# Shaping a minibinder for a Photobacterium EF-hand protein

The target is an EF-hand domain-containing protein from Photobacterium, or possibly one domain of it. Its site is largely helical, bringing together both ends of the chain and a helix from the middle, with hydrophobic side chains among charged ones.

Target sequence: MAIYHDKFIEAKVVQQGKVSSGDIMGAFPLDLKRANEILKFYSVKNTGSIEYSDIEHLYKQTDSFRPLYHNCDPDEVIKAIGLLFK

The starting binder, 80 residues long: QLFEALENLTKEEVQLILKVLEDFFEPNDYGGEIKELRRKAEGNKVSLSKLKQELARLIEEFFDEAEKAFDKAEKAAKKN

Structure prediction before any mutation:
Amino acid sequence: MAIYHDKFIEAKVVQQGKVSSGDIMGAFPLDLKRANEILKFYSVKNTGSIEYSDIEHLYKQTDSFRPLYHNCDPDEVIKAIGLLFK
Amino acid sequence: QLFEALENLTKEEVQLILKVLEDFFEPNDYGGEIKELRRKAEGNKVSLSKLKQELARLIEEFFDEAEKAFDKAEKAAKKN
């Protein structure tokens, strides 16, 4: 299991209040099937923190959101991953 | 592939990557190696080219292991 996928998800949720499979595929060399599995797995591990929206087709931050990890600045996480996986 | 992605990075960009990756891992896993590489970068003890080579090696090792473990778990779950 790749902790860096989870940290990216948390960074996006904290920064934007949402995260999609498109965000995952834009940051990592992964196909849609794998991006969806990563998001679903995170949502199960951190039950109640994000919720899928059938209307927007993405996961949204809930009022119960708690990050799984103690993290550095979300902007720095997203930038670093973008540099690694251009 | 990964080495090419790092080839055009500035020293500041490499240092940002190392800062973030150090936070990702425990010291007795990859965190200690990342911390040491970051220290060398700050002290100008190694060239930028060598920093990139060492970073590329570390990233390939732990990202490849993480991807393989994820693939195995995914395939096992689907067979159920």

Initially, the binder's helix 2 lies along the target's C-terminal helix, while helix 4 reaches target Tyr4, Arg34, Leu84 and Phe85. All structures and binding outcomes here are computed, not measured. Each variant is built on the running best, beginning with this design.

## Around the target's C-terminal helix

I17M/F24V/E67Q changes binder Ile17, which rests against target Ala80, Leu83 and Leu84; Phe24, which meets target Tyr4 and Lys7; and Glu67, which has no steady partner. If these substitutions are made, the binder is predicted to bind far worse. It cannot be placed reliably on the target, perhaps because two hydrophobic contacts are reshaped at once.

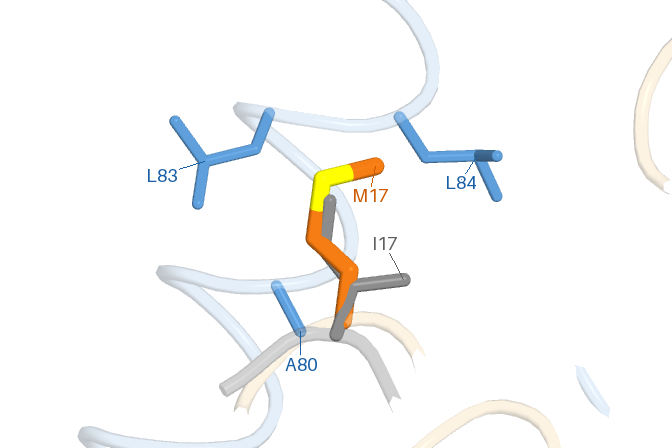
I17M beside target Ala80, Leu83 and Leu84, with the old side chain gray, the new one orange and target residues blue. The close-ups each come from a single predicted structure, whose polar contacts are dashed; only those that persist from model to model count as bonds in the text.

L16Y/I17M pairs the same methionine with a change at binder Leu16, which lies against target Glu76 and Lys79. The predicted outcome is a loss of binding. Again no dependable pose emerges. Branched aliphatic side chains may fit this helix better, but neither substitution is isolated.

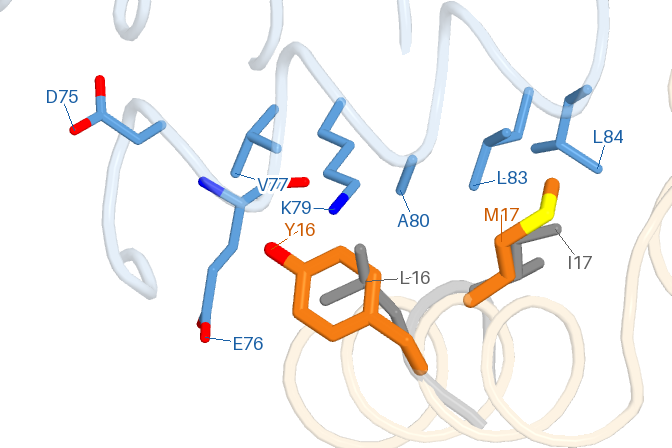
L16Y/I17M laid onto the earlier pose, near target Glu76, Lys79, Ala80, Leu83 and Leu84.

E13V/E74D alters binder Glu13, which touches target Leu83, and binder Glu74, which has no lasting contact. Predicted binding, given this pair, drops sharply. The placement is too uncertain for contacts to explain why.

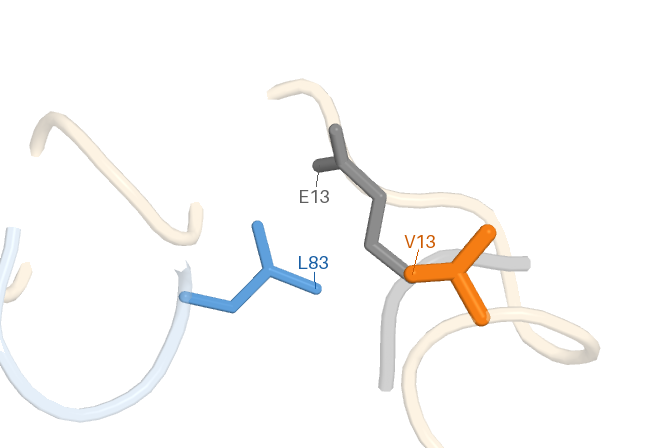
E13V beside target Leu83.

E67D shortens the binder's unpartnered Glu67. In the model, this variant looks like neither a better nor a worse binder than the running best. Aspartate keeps the charge and also finds no partner, which probably explains the indifference.

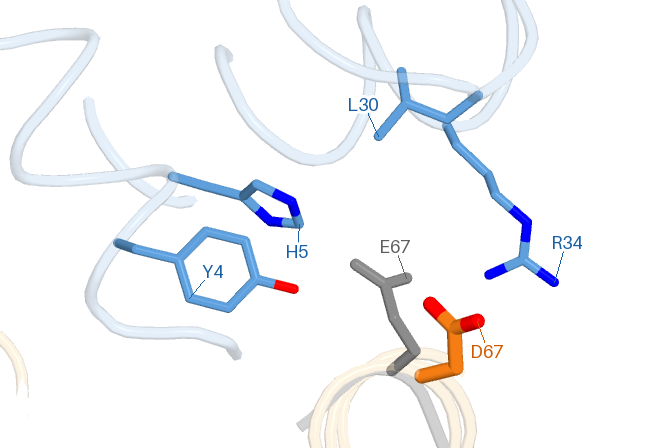
E67D with target Tyr4, His5, Leu30 and Arg34.

I17Q/L21T/E74P replaces binder Ile17, on target Ala80, Leu83 and Leu84, along with the binder's unengaged Leu21 and Glu74. When these are introduced, the modelled complex is weaker. Binder Gln17 hydrogen-bonds to the backbone of target Ala80 but leaves both leucines, Thr21 grazes target Tyr4, and binder Asp23 loses its bonds to target Lys7. Reduced hydrophobic packing could be responsible, as could a proline straining helix 4.

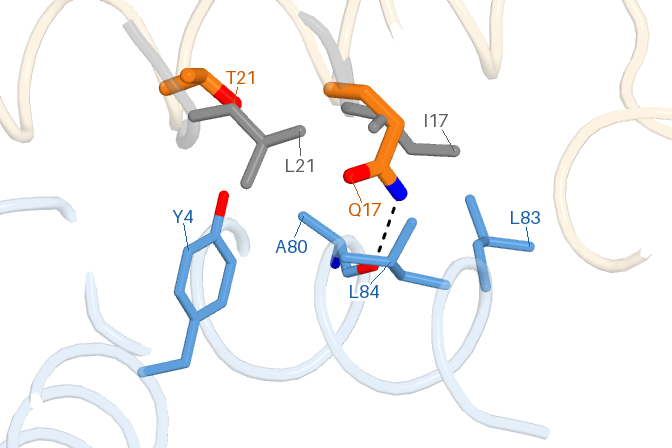
I17Q/L21T near target Tyr4, Ala80, Leu83 and Leu84.

## Target Lys7 and its surroundings

D23N neutralizes binder Asp23, which holds target Lys7 through a salt bridge and a backbone hydrogen bond, and also bonds to the backbone of target Cys72. If D23N is made, the binder is expected to bind better. Asn23 still hydrogen-bonds to target Lys7, now bonds to the backbone of target His70, and nestles against target Asn71 and Cys72. Binder Phe24 also reaches target Ile81. An amide can donate as well as accept hydrogen bonds, which may suit this loop. D23N is carried forward.

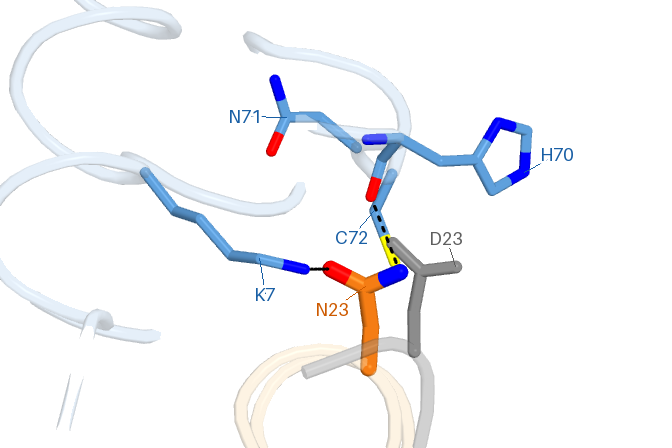
D23N among target Lys7, His70, Asn71 and Cys72.

E67D/E74G/K78L changes three binder residues that lack steady contacts. The computed outcome is no real change in binding. Binder Asp67 brushes target Tyr4 and Arg34, while binder Ala66 and Phe70 pick up target Tyr4 and Met1 respectively, apparently to little net effect.

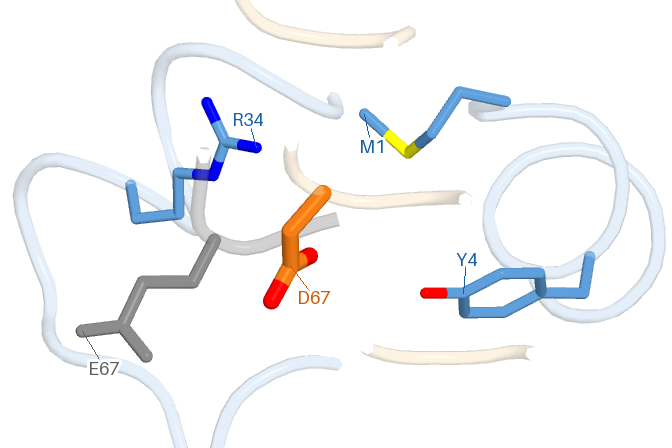
E67D near target Met1, Tyr4 and Arg34.

F24Y/F70Y adds hydroxyls to binder Phe24, seated among target Tyr4, Lys7, Val77 and Ile81, and to binder Phe70, on target Arg34. Predicted binding drops steeply, and no reliable pose remains. Burying a hydroxyl at position 24 could be costly, though position 70 may contribute.

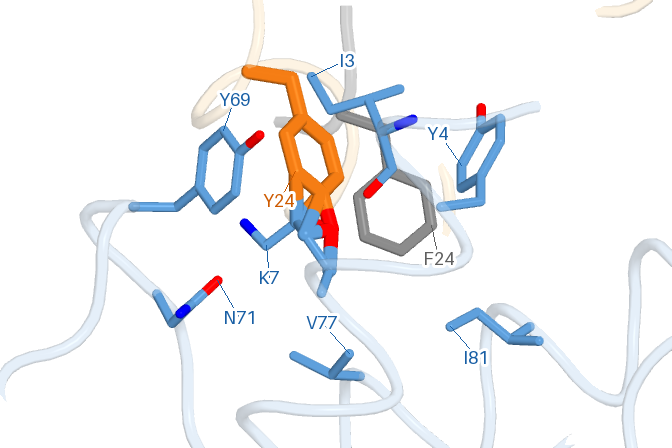
F24Y with target Ile3, Tyr4, Lys7, Val77 and Ile81.

N23Q lengthens the binder amide that links target Lys7 to the loop at target His70. This variant looks, by prediction, like a worse binder than the running best. Gln23 loses the side-chain bond to Lys7 and the contacts with target His70 and Asn71, and binder Phe24 leaves target Val77 and Ile81. The extra methylene seems to spoil the spacing.

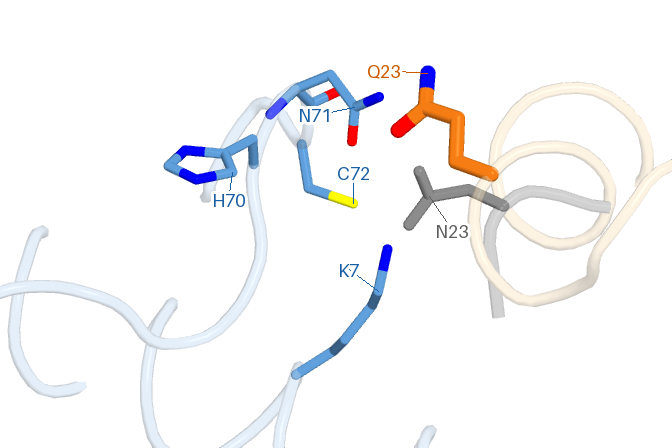
N23Q among target Lys7, His70, Asn71 and Cys72.

## Target Tyr4 and the binder's C-terminal stretch

L2M/F24R/F63V replaces binder Leu2, which skims target Leu84; Phe24, in its pocket by target Tyr4; and Phe63, currently against target Phe28, Pro29 and Phe85. When these are introduced, the predicted complex is tighter. The binder shifts, leaving Arg24 without a steady partner and Met2 and Val63 with only glancing contacts. Binder Leu21 now meets target Tyr4, and binder Glu67 forms a salt bridge with target Arg34. The new seating may explain the gain, but no single substitution can be credited. All three are kept.

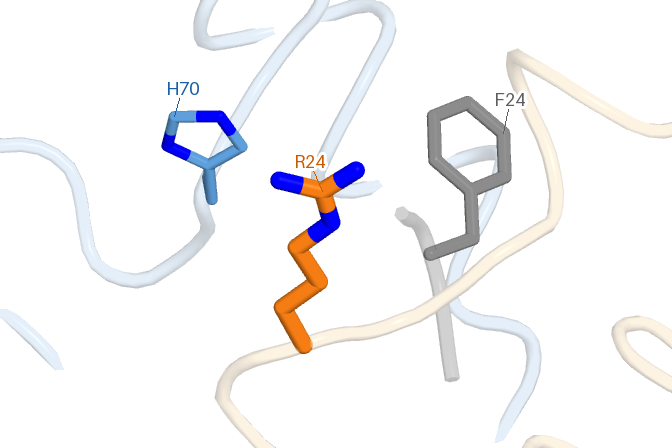
F24R near target His70, with the old binder laid onto the new pose.

K78L removes a charge from the binder's tail, where Lys78 has no steady target contact. If it is made, the binder is predicted to bind far worse. Leu78 finds no partner either, but salt bridges from binder Glu67 and Glu74 to target Arg34 and Lys33 disappear. Any effect seems indirect and dependent on context, since an earlier combination tolerated K78L.

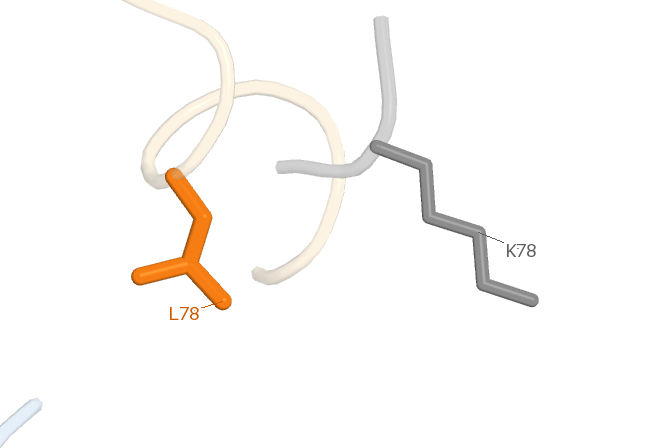
K78L, with the old binder laid onto the new pose and no target residue close enough to draw.

R24F/E26D restores phenylalanine in place of the binder's unpartnered Arg24 and shortens binder Glu26, which grazes target Ile3. The predicted outcome is a large gain in binding. Phe24 again sits among target Tyr4, Lys7, Val77 and Ile81, binder Leu21 moves to target Leu84, and binder Asp26 is free. Refilling the pocket is the likeliest cause, although it is not isolated, so the earlier gain may have come despite the arginine. Both substitutions join the running best.

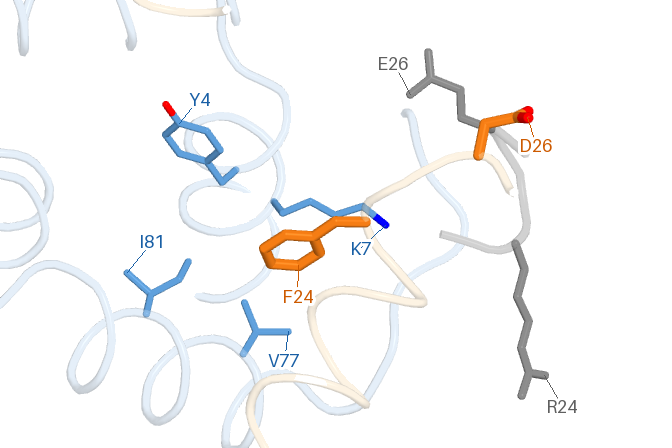
R24F/E26D with target Tyr4, Lys7, Val77 and Ile81, the old binder laid onto the new pose.

K78L is now made in this background, where binder Lys78 still lacks a partner. Computed binding stays level. The leucine remains off the target and no other contacts change, so the lysine itself appears dispensable. The running best is unchanged.

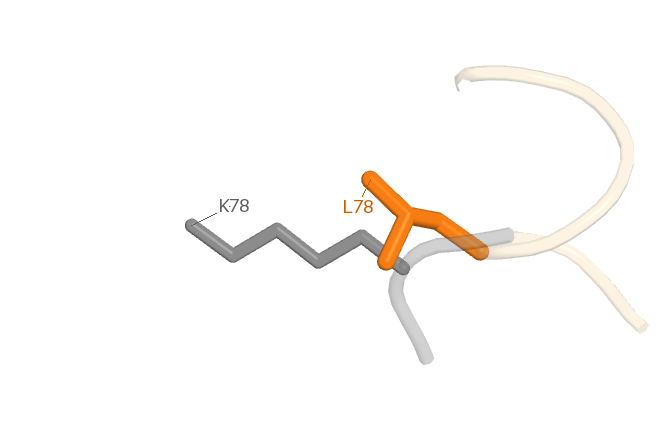
K78L, with no target residue close enough to draw.

V63F/K78L combines that tail substitution with enlargement of binder Val63, which now contacts target Tyr4 and Phe85. The modelled variant looks like a far worse binder than the running best. Phe63 keeps both partners, but binder Leu21 loses target Leu84 and binder Phe25 loses target Ile3. Because K78L alone is neutral here, V63F is implicated, its ring perhaps wedging neighbouring contacts apart.

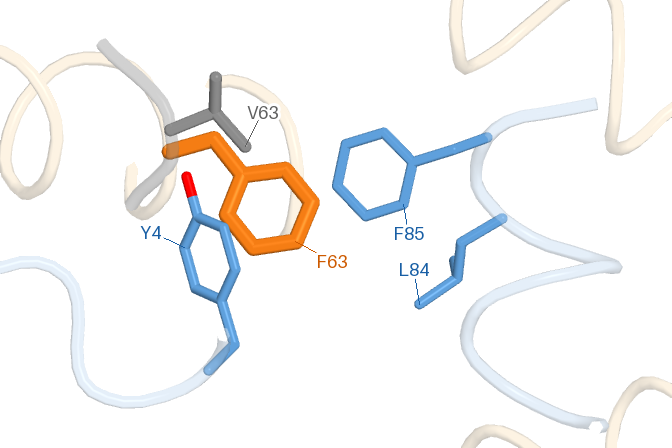
V63F beside target Tyr4, Leu84 and Phe85.

## The flanks at target Leu84 and Arg34

L9A/L21T/E67K changes binder Leu9 and Leu21, which cover target Leu83 and Leu84, and binder Glu67, salt-bridged to target Arg34. When these are introduced, the predicted complex is much weaker, with no trustworthy pose. Trimming two leucines and facing an arginine with a positive charge are both plausible causes.

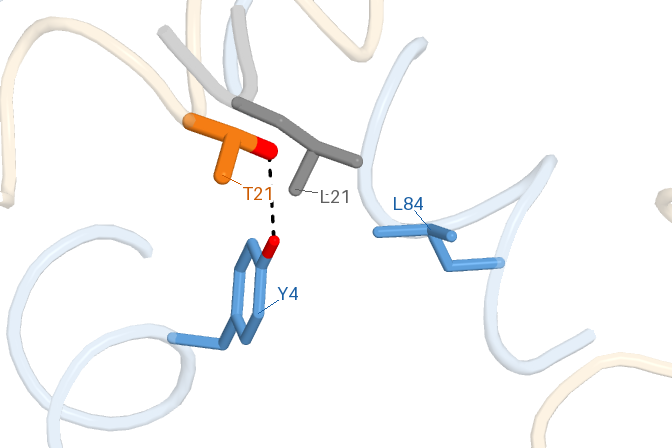
L21T near target Tyr4 and Leu84.

A5N/K19D/F70L alters binder Ala5, which brushes target Leu83 and Leu84; Lys19, salt-bridged to target Glu76; and Phe70, against target Met1, Arg34 and Glu37. If these are made, the binder is expected to bind about equally well. Binder Asp19 loses the bridge, but Asn5 hydrogen-bonds to the backbone of target Leu84, and Leu70 settles against target Arg34, Ile38 and Phe41. Gains and losses may cancel, and the variant is not kept.

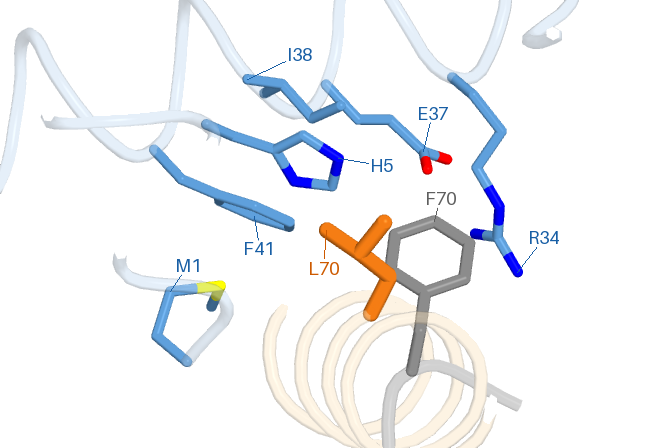
F70L with target Met1, Arg34, Glu37, Ile38 and Phe41.

K75R exchanges binder Lys75, which has no steady contact, for another basic residue. The predicted outcome is no real change in binding, presumably because arginine keeps the charge and is equally unengaged. Lysine stays.

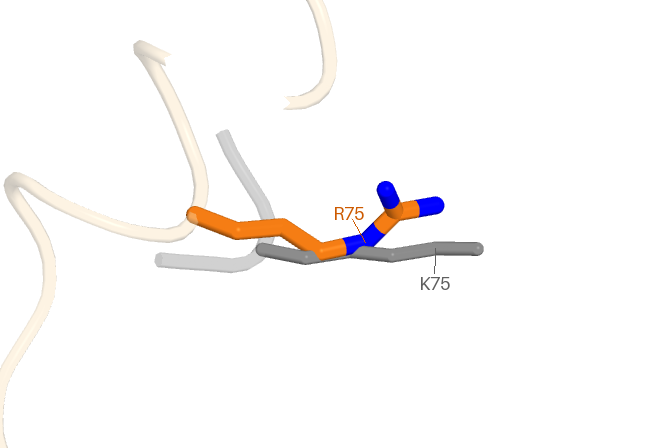
K75R, with no target residue close enough to draw.

## What this target wants from a binder

The best design overall carries L2M/D23N/E26D/F63V and is predicted to bind far better than the start.

Its sequence: QMFEALENLTKEEVQLILKVLENFFDPNDYGGEIKELRRKAEGNKVSLSKLKQELARLIEEFVDEAEKAFDKAEKAAKKN

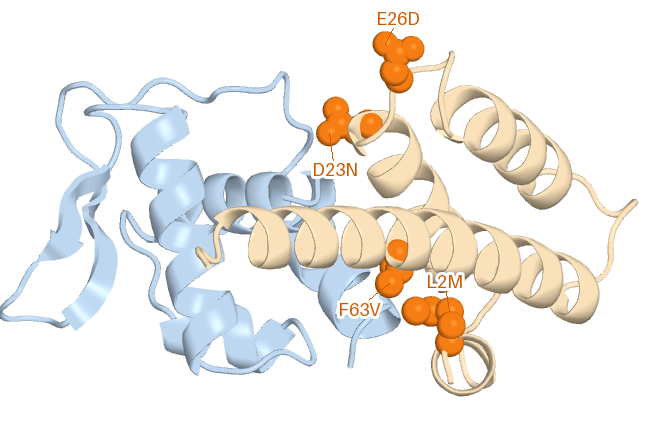
The final complex, with the target pale blue, the binder pale orange and side chains that differ from the start as orange spheres.

The predictions favor an aliphatic strip along the target's C-terminal helix, supplied by binder Leu9, Leu16, Ile17, Val20, Leu21 and Ile59. Beside it, they favor phenylalanine at binder position 24, in the pocket of target Tyr4, Lys7, Val77 and Ile81, and asparagine at position 23, whose short amide links target Lys7 to the backbone of target His70.

On helix 4, a compact valine at position 63 is preferred, joining binder Phe62 and Ala66 around target Tyr4. Binder Glu67 and Phe70 engage target Arg34, suggesting an acid and a hydrophobic residue there. The salt bridge from binder Lys19 appears replaceable, at least alongside other changes.

The predictions argue most directly against glutamine at binder position 23 and phenylalanine at 63. They also caution against tyrosine at 24, smaller or polar residues in the aliphatic strip, valine at 13 and a positive charge at 67, though that evidence comes only from combined substitutions. Changes at positions 74, 75 and 78 bring no predicted gain and sometimes accompany large losses.